A nanobody against a UPF0235 protein

A surface that mixes hydrocarbon side chains with exposed backbone and acidic groups poses a double problem. A binder has to cover the nonpolar parts while giving the polar atoms new partners for the water they lose. Such a site was presented here by the UPF0235 protein C0J27_04235 from Candidatus Dependentiae, and the binder was a nanobody of 113 residues.

Target sequence: MALRLEIKVVPCSGKLHFALDKQQRLKCYLKAAPQDGQANYELIKFIAKSCGVTQADVDIVAGLISRNKVLLITTCLSYEQFLHKVGLEKQVEIF

Starting nanobody: QVQLVESGGGLVQPGRSLRLSCAASGYPFSFKAVAWYRQAPGKQRELVASIYSDGSTEYADSVKGRFTISRDNGKNTVYLQMNSLKPEDTAVYYCNVASMRYWGQGTQVTVSS

Backbone model:
């Protein structure tokens, strides 16, 4: 089973947490600097911990040099289960 | 333990080509995102090219059109073909998998007339 996440990364933020923006897009705030792959490493570690999987189960499949990334995670969690696990819920769209 | 070994660097004249290799042992990284970075003297290490598990690639603007990253899954090896080399490309070149913390010694590329 695999979970695909599209995520915008905010490095050097002083915090390590997930959020949803007004368009319900997933963001991840990282403490690490973007240099030397530090932010990518911290993101993989944080995602793995949040999903209860190992770092080997997390792969960046697009956007290594971009703040807009796509991850593929070997997990049985659905996206909604992932959001719930990290304390987020999708807002109901009006329309 | 995963080890990545970079090779293929050297001293070349501007306009020439080099092909760098990144070989892995202890880890089948054929199905992981791999990137080439470079570090010039006095500068921060920067990512120059990425290849993803599905074979797609991305490049930094400074090398787009001149560098090509590729992978040979049978050899567990990633390559960086560097064409039309410029003095600004002078750096130590490293490969890395995003999940890894450590950096190897890299391979020196020097472009000088």
């Amino acid at each position: 089973m695999a979970l695909r996440l599209e995520i915008k990364v905010v490095p050097c933020s002083g915090k390590l947490h997930f959020a949803l923006d007004k368009q319900q897009r997933l963001k991840c705030y990282l403490k690490a600097a973007p240099q030397d792959g530090q932010a990518n490493y911290e993101l993989i570690k944080f995602i793995a911990k949040s999903c209860g999987v190992t770092q080997a189960d997390v792969d960046i499949v697009a956007g290594l040099i971009s703040r807009n990334k796509v991850l593929l995670i070997t997990t049985c969690l659905s996206y909604e289960q992932f959001l719930h696990k990290v304390g987020l819920e999708k807002q109901v769209e009006i329309f | 333990q995963v080890q990545l070994v970079e090779s293929g660097g050297g001293l070349v004249q501007p306009g020439r080509s080099l092909r760098l290799s990144c070989a892995a042992s202890g880890y089948p990284f054929s199905f992981k995102a791999v990137a080439w970075y470079r570090q010039a003297p006095g500068k921060q290490r920067e990512l120059v090219a990425s290849i993803y598990s599905d074979g797609s690639t991305e490049y930094a603007d400074s090398v787009k059109g001149r560098f090509t990253i590729s992978r040979d899954n049978g050899k567990n090896t990633v390559y960086l073909q560097m064409n039309s080399l410029k003095p600004e490309d002078t750096a130590v070149y490293y490969c890395n998998v995003a999940s890894m913390r450590y950096w190897g010694q890299g391979t020196q590329v020097t472009v000088s007339s």

All structures were computed, and every verdict on binding was a prediction from a modelled interface, never a measurement. Residues are numbered sequentially along each chain, without an antibody numbering scheme. Each mutant was made from, and compared with, the best design so far, called the parent.

In the starting complex, the binder's CDR1 met a target strand: K32 and A33 engaged target D59, and K32 also hydrogen-bonded to the backbone of target A56. In CDR2, Y52 lay along target I60, V61, A62 and L64 and hydrogen-bonded to the backbone of G63 and L64. In CDR3, S99 and R101 rested on the target's helical I44 and Y41, respectively. Framework residues reached target D36 and I65.

With F31→L, E58→D and R101→D, predicted binding improved. Binder residue 31 still only grazed target D59, residue 58 still brushed the target's G63–I65 loop, and D101 lay against target Y41 as arginine had, despite the reversed charge. The gains appeared elsewhere: binder Y37 settled against target G37, and the backbone of S99 hydrogen-bonded to target Q55. The shorter side chains may have allowed closer seating, though none could be credited alone. This mutant became the parent.

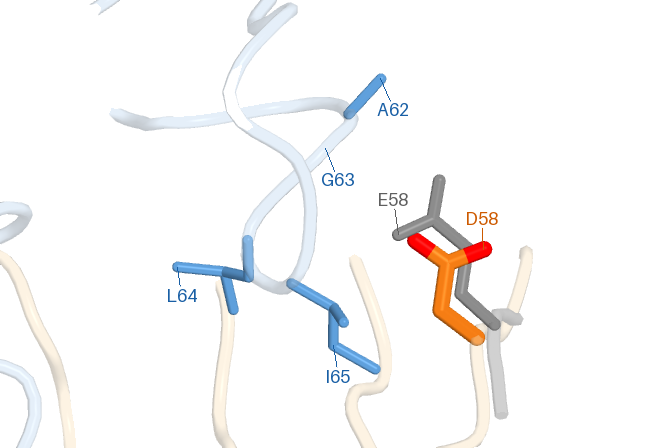
The binder's E58→D beside target A62–I65, with the old side chain gray, the new one orange and target residues blue. Each close-up shows one of several predicted models, with close polar atoms joined by dashes; the text follows the consensus of the predictions, so the two can differ.

By the model's reckoning, the mutant with S50→Q, S53→Y and D101→I was a far weaker binder than the parent. It could not be placed reliably, so its contacts were unknown. In the parent, S50 sat against target L64 and S53 skimmed target D59 and V61. Enlarging both CDR2 serines may have crowded that surface, while isoleucine removed a charge beside target Y41.

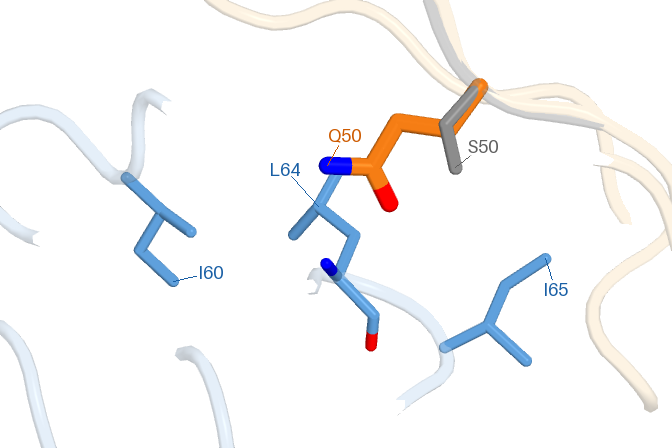
S50→Q overlaid on the parent's pose, near target I60, L64 and I65.

Carrying K32→M, A33→H and S99→L, the nanobody was expected to bind far worse, and no trustworthy complex emerged. Binder A33 and S99 had hydrogen-bonded through their backbones to target D59 and Q55. Backbone bonds require close approach, which larger side chains could obstruct. Methionine also lacked the amino group that lysine could offer to the backbone of target A56.

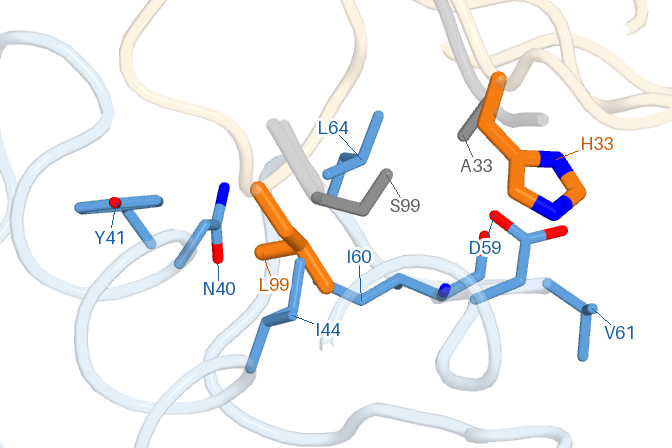
S99→L and A33→H superposed on the parent's pose, with target Y41, I44, D59 and L64 among the residues drawn.

The combination L31→H, K32→W and S50→M was predicted to hold the target much less tightly. Its placement was uncertain. Binder L31 had hardly engaged the target, so suspicion fell more on the other two mutations: a rigid indole replaced the flexible lysine against target A56 and D59, and a long methionine replaced the serine against target L64.

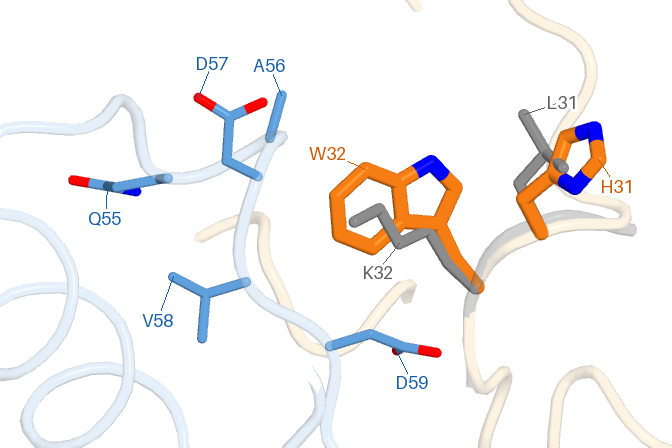
K32→W and L31→H laid onto the parent's pose beside target Q55–D59.

For Y52→M, S99→N and M100→I, the forecast was a severe impairment, with no dependable binding geometry. Binder Y52 had covered target V61, A62 and L64 while bonding to the loop backbone. Methionine could supply hydrophobic surface, but neither a flat ring nor a hydroxyl. The CDR3 mutations, near target I44 and Y41, might also have contributed.

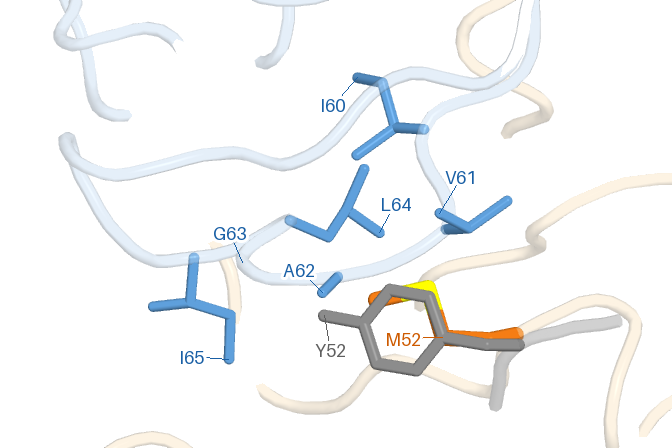
Y52→M beside target I60–I65.

Together, L31→M, Y52→M and D58→F sharply lowered the predicted affinity. The model again settled on no arrangement. Binder residues 31 and 58 had touched the target only lightly, and CDR3 was unchanged this time, which strengthened the inference that losing the tyrosine's packing and hydrogen bonds was costly.

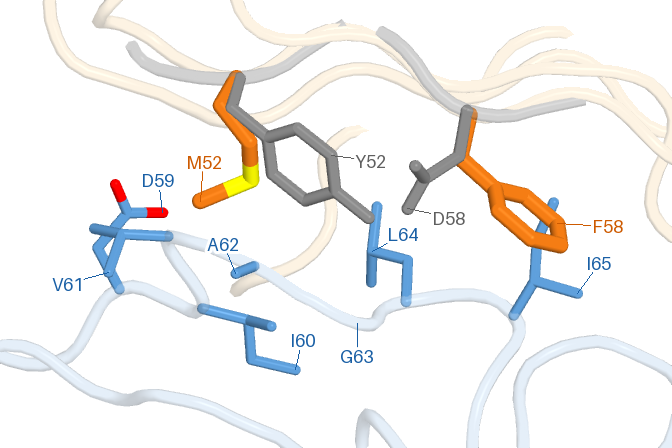
Y52→M and D58→F overlaid on the parent's pose along target D59–I65.

With F29→L, K32→H and V34→T, modelled binding improved greatly. Binder H32 kept the lysine's packing on target A56 and D59 and its bond to the A56 backbone, and added a bond to the backbone of target V58. Binder S53 also gained a hydrogen bond to target D59. A compact imidazole, able to donate and accept hydrogen bonds, plausibly suited this exposed backbone. Residues 29 and 34 made no lasting target contact but could have adjusted CDR1, so histidine could not take sole credit. All three mutations were carried forward.

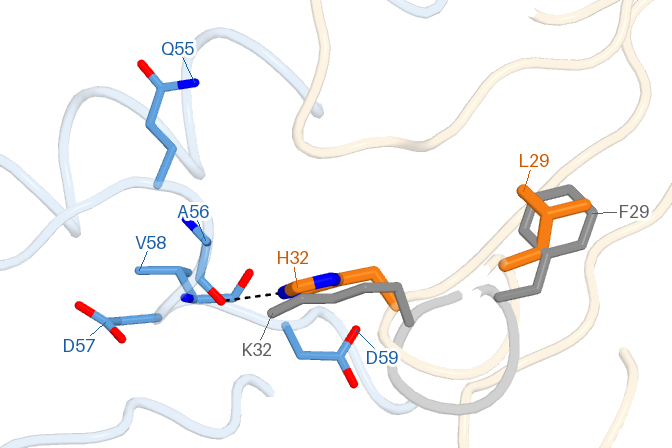
K32→H and F29→L, shown with target Q55–D59.

The model judged the mutant with A33→L, A35→I and S53→E far weaker than its new parent and gave it no reliable position. Binder A33 and S53 had both hydrogen-bonded to target D59. Glutamate would bring a negative charge toward that carboxylate, while enlarging A33 and A35, the latter just reaching target L64, may have held CDR1 away.

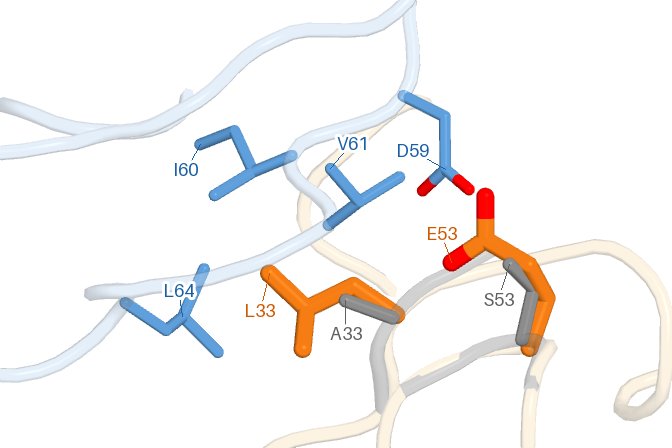
A33→L and S53→E superposed on the parent's pose, near target D59, I60, V61 and L64.

Carrying D58→E and S99→K, the nanobody was predicted to bind much worse. Yet binder E58 gained bonds to the backbone of target G63 and L64. K99 stayed against target I44, formed a salt bridge with target D59 and bonded to the backbone of A56 and V58. However, residue 99's bond to target Q55 disappeared, and binder H32 lost its A56 bond and its packing on A56 and D59, gaining only a hydrogen bond to D59. The lysine seemed to compete with histidine for the same site, a reminder that new contacts can displace existing ones.

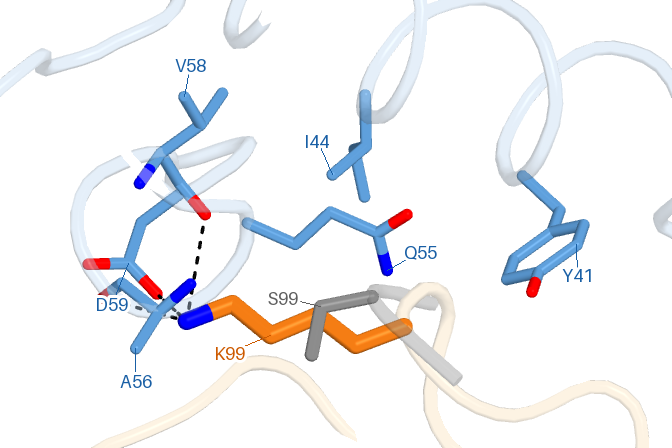
S99→K with target Y41, I44, Q55, A56, V58 and D59.

The mutant bearing D58→T, Y59→W and D101→N was expected to bind far less tightly. Binder T58 lost a faint touch on target G63, W59 grazed target I65 as tyrosine had, and N101 remained against target Y41. These small differences did not explain so large a drop. Removing two negative charges might have mattered, but that effect was not isolated.

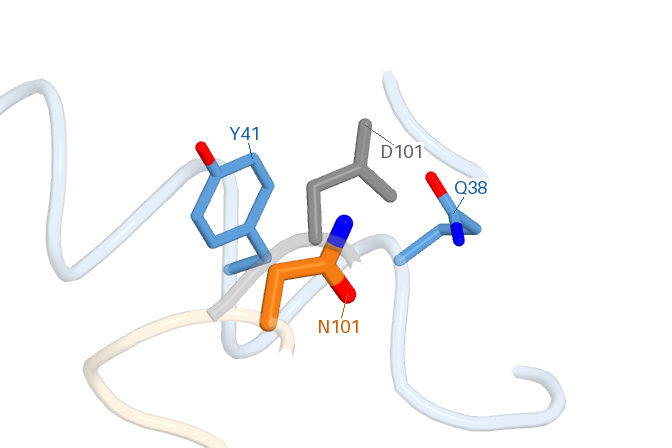
D101→N near target Q38 and Y41.

H32→W, Y52→M and A98→Y brought a large predicted impairment and left the complex unresolved. The binder gave up both the histidine that bonded to target A56 and V58 and the tyrosine that bonded to target G63 and L64. A large ring also replaced A98, which had sat at the margin of target Y41, I44 and L64. Any of these could have sufficed.

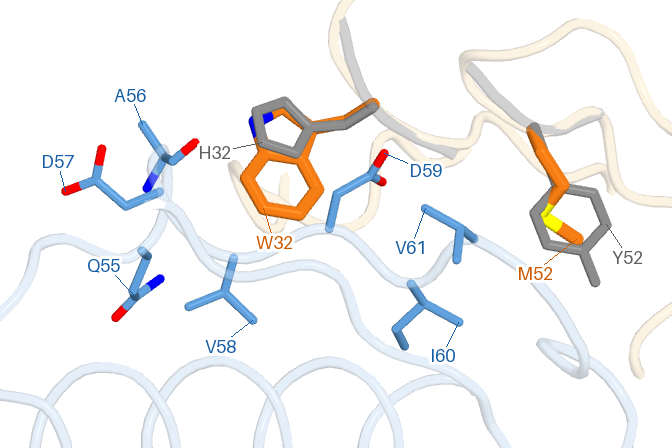
Y52→M and H32→W laid onto the parent's pose along target Q55–V61.

P28→A and Y59→F increased the computed affinity. Binder residue 28 had no persistent target contact before or after, and F59 brushed target I65 just as tyrosine had, so the contacts offered no explanation. Removing proline may have relaxed CDR1, and the hydroxyl at residue 59 appeared dispensable. This mutant became the parent.

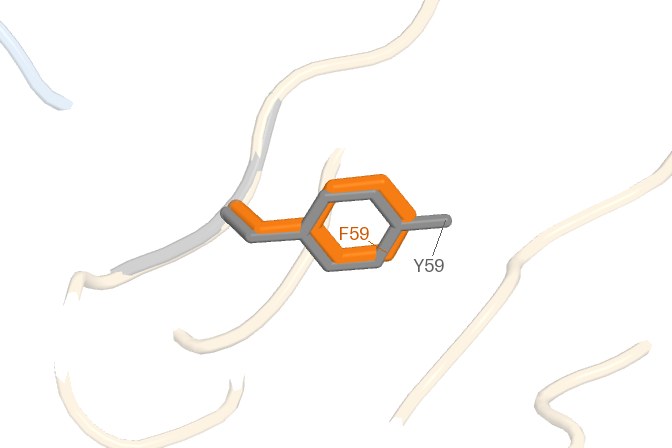
Y59→F in the binder, with no target residue near enough to be drawn.

With A33→H, Y52→I and D101→Y, predicted binding deteriorated steeply, and no credible pose was found. Histidine again added bulk where the binder's backbone met target D59. Isoleucine, though hydrophobic, could not reproduce tyrosine's reach along target I60–L64 or its hydroxyl, and the binder again lost its acid beside target Y41.

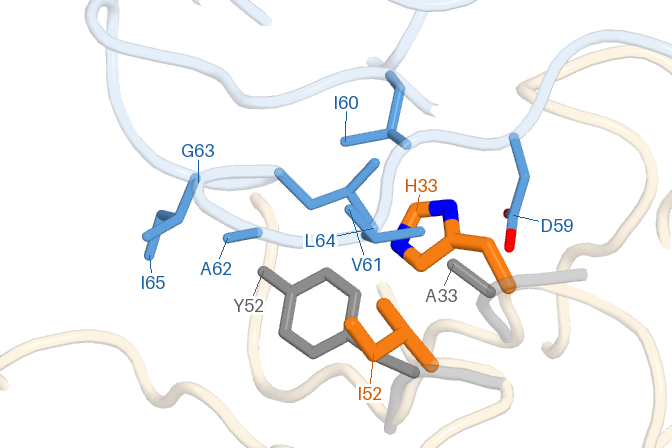
Y52→I and A33→H overlaid on the parent's pose beside target D59–I65.

In the model's estimate, Y52→F, A98→V and S99→M made a far weaker binder, of uncertain orientation. Phenylalanine kept the ring and removed only the hydroxyl, which suggested that the bonds to the backbone of target G63 and L64 mattered. But CDR3 grew at the same time, including at S99, which by now bonded to the backbone of target V58 as well as to Q55. Crowding there was an equally possible cause.

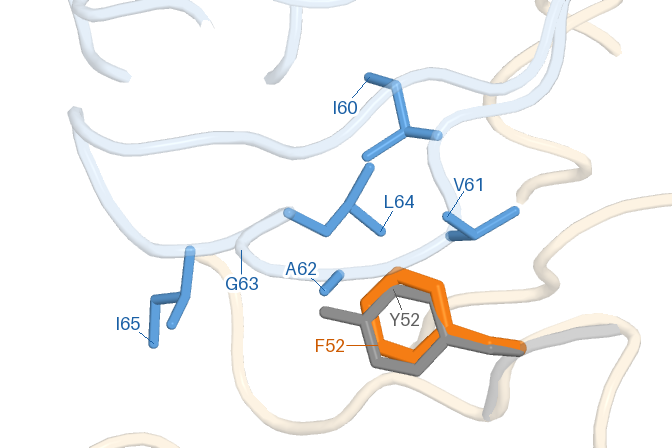
Y52→F superposed on the parent's pose, with target I60–I65.

Carrying S53→D, S56→T and F59→D, the nanobody was computed to bind much worse and could not be docked with confidence. Binder S56 and F59 had only skimmed target V61 and I65. The likelier problem was at residue 53, where a hydroxyl bonded to target D59 gave way to a carboxylate that would be expected to repel it.

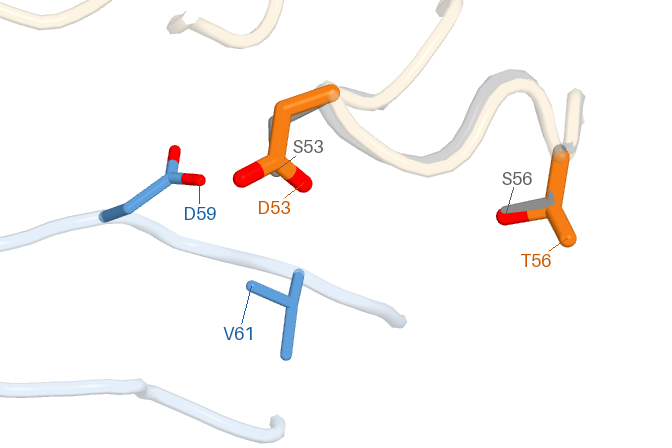
S53→D and S56→T laid onto the parent's pose near target D59 and V61.

The pair Y52→H and D101→P was predicted to bind far less tightly, again without a dependable structure. Histidine was aromatic and polar, but perhaps too short to cover the target strand and also reach the backbone of G63 and L64. Proline removed the charge beside target Y41 and would constrain the CDR3 backbone.

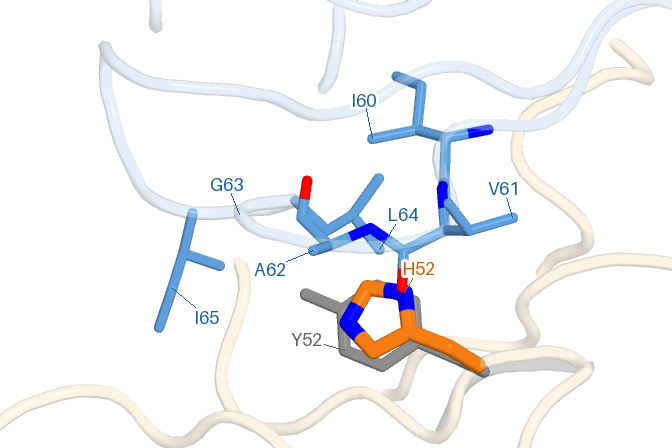
Y52→H alongside target I60–I65.

For Y52→V and S99→R, the prediction was a heavy loss of binding, with no settled pose. Valine offered little of tyrosine's surface and no side-chain hydrogen bonds. Arginine placed a long cation where serine had fitted against target I44, Q55 and V58, and it may have intruded on binder H32, as lysine seemed to do.

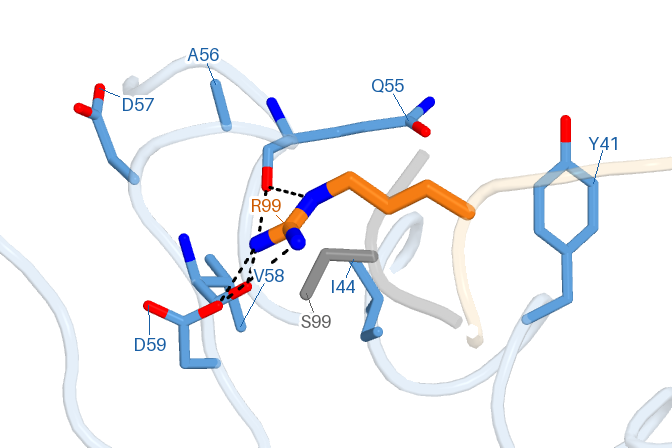
S99→R with target Y41, I44 and Q55–D59.

The best design overall was the parent obtained with P28→A and Y59→F, which also carried F29→L, F31→L, K32→H, V34→T, E58→D and R101→D. It was predicted to bind far better than the starting nanobody, with a confidently modelled interface.

Final nanobody: QVQLVESGGGLVQPGRSLRLSCAASGYALSLHATAWYRQAPGKQRELVASIYSDGSTDFADSVKGRFTISRDNGKNTVYLQMNSLKPEDTAVYYCNVASMDYWGQGTQVTVSS

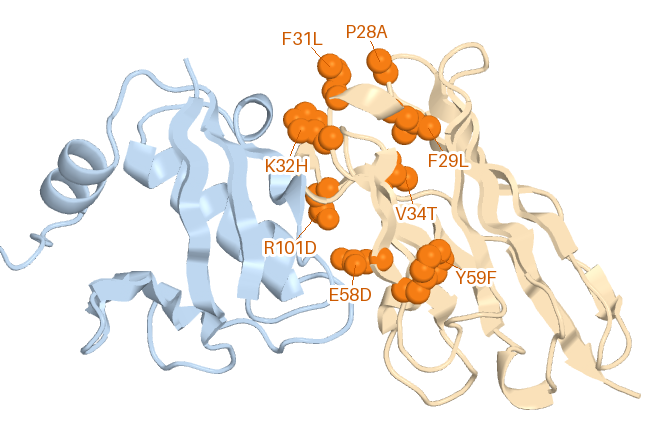
The final complex, with the target pale blue, the binder pale orange and the side chains that differ from the start as orange spheres.

The predictions favored a binder that followed the target from Q55 to I65, pairing with its backbone while covering its nonpolar side chains. That meant a compact hydrogen-bonding histidine at binder position 32 against target A56 and D59, a small alanine at 33 and a serine at 53 to bond with target D59, and a tyrosine at 52 to span target I60–L64. Small serines at 50 and 99 fitted against target L64 and I44, and aspartate at 101 lay on target Y41. The framework completed the interface, with Y37, Q44 and R45 on the target's Q35–G37 loop and L47 on target L64 and I65.

The predictions argued against replacing binder Y52, enlarging residues 33, 50 or 99, putting tryptophan at 32, placing an acid at 53 opposite target D59, or giving up the aspartate at 101. Because mutations always came in groups, these were patterns across mutants, and no single substitution was tested alone.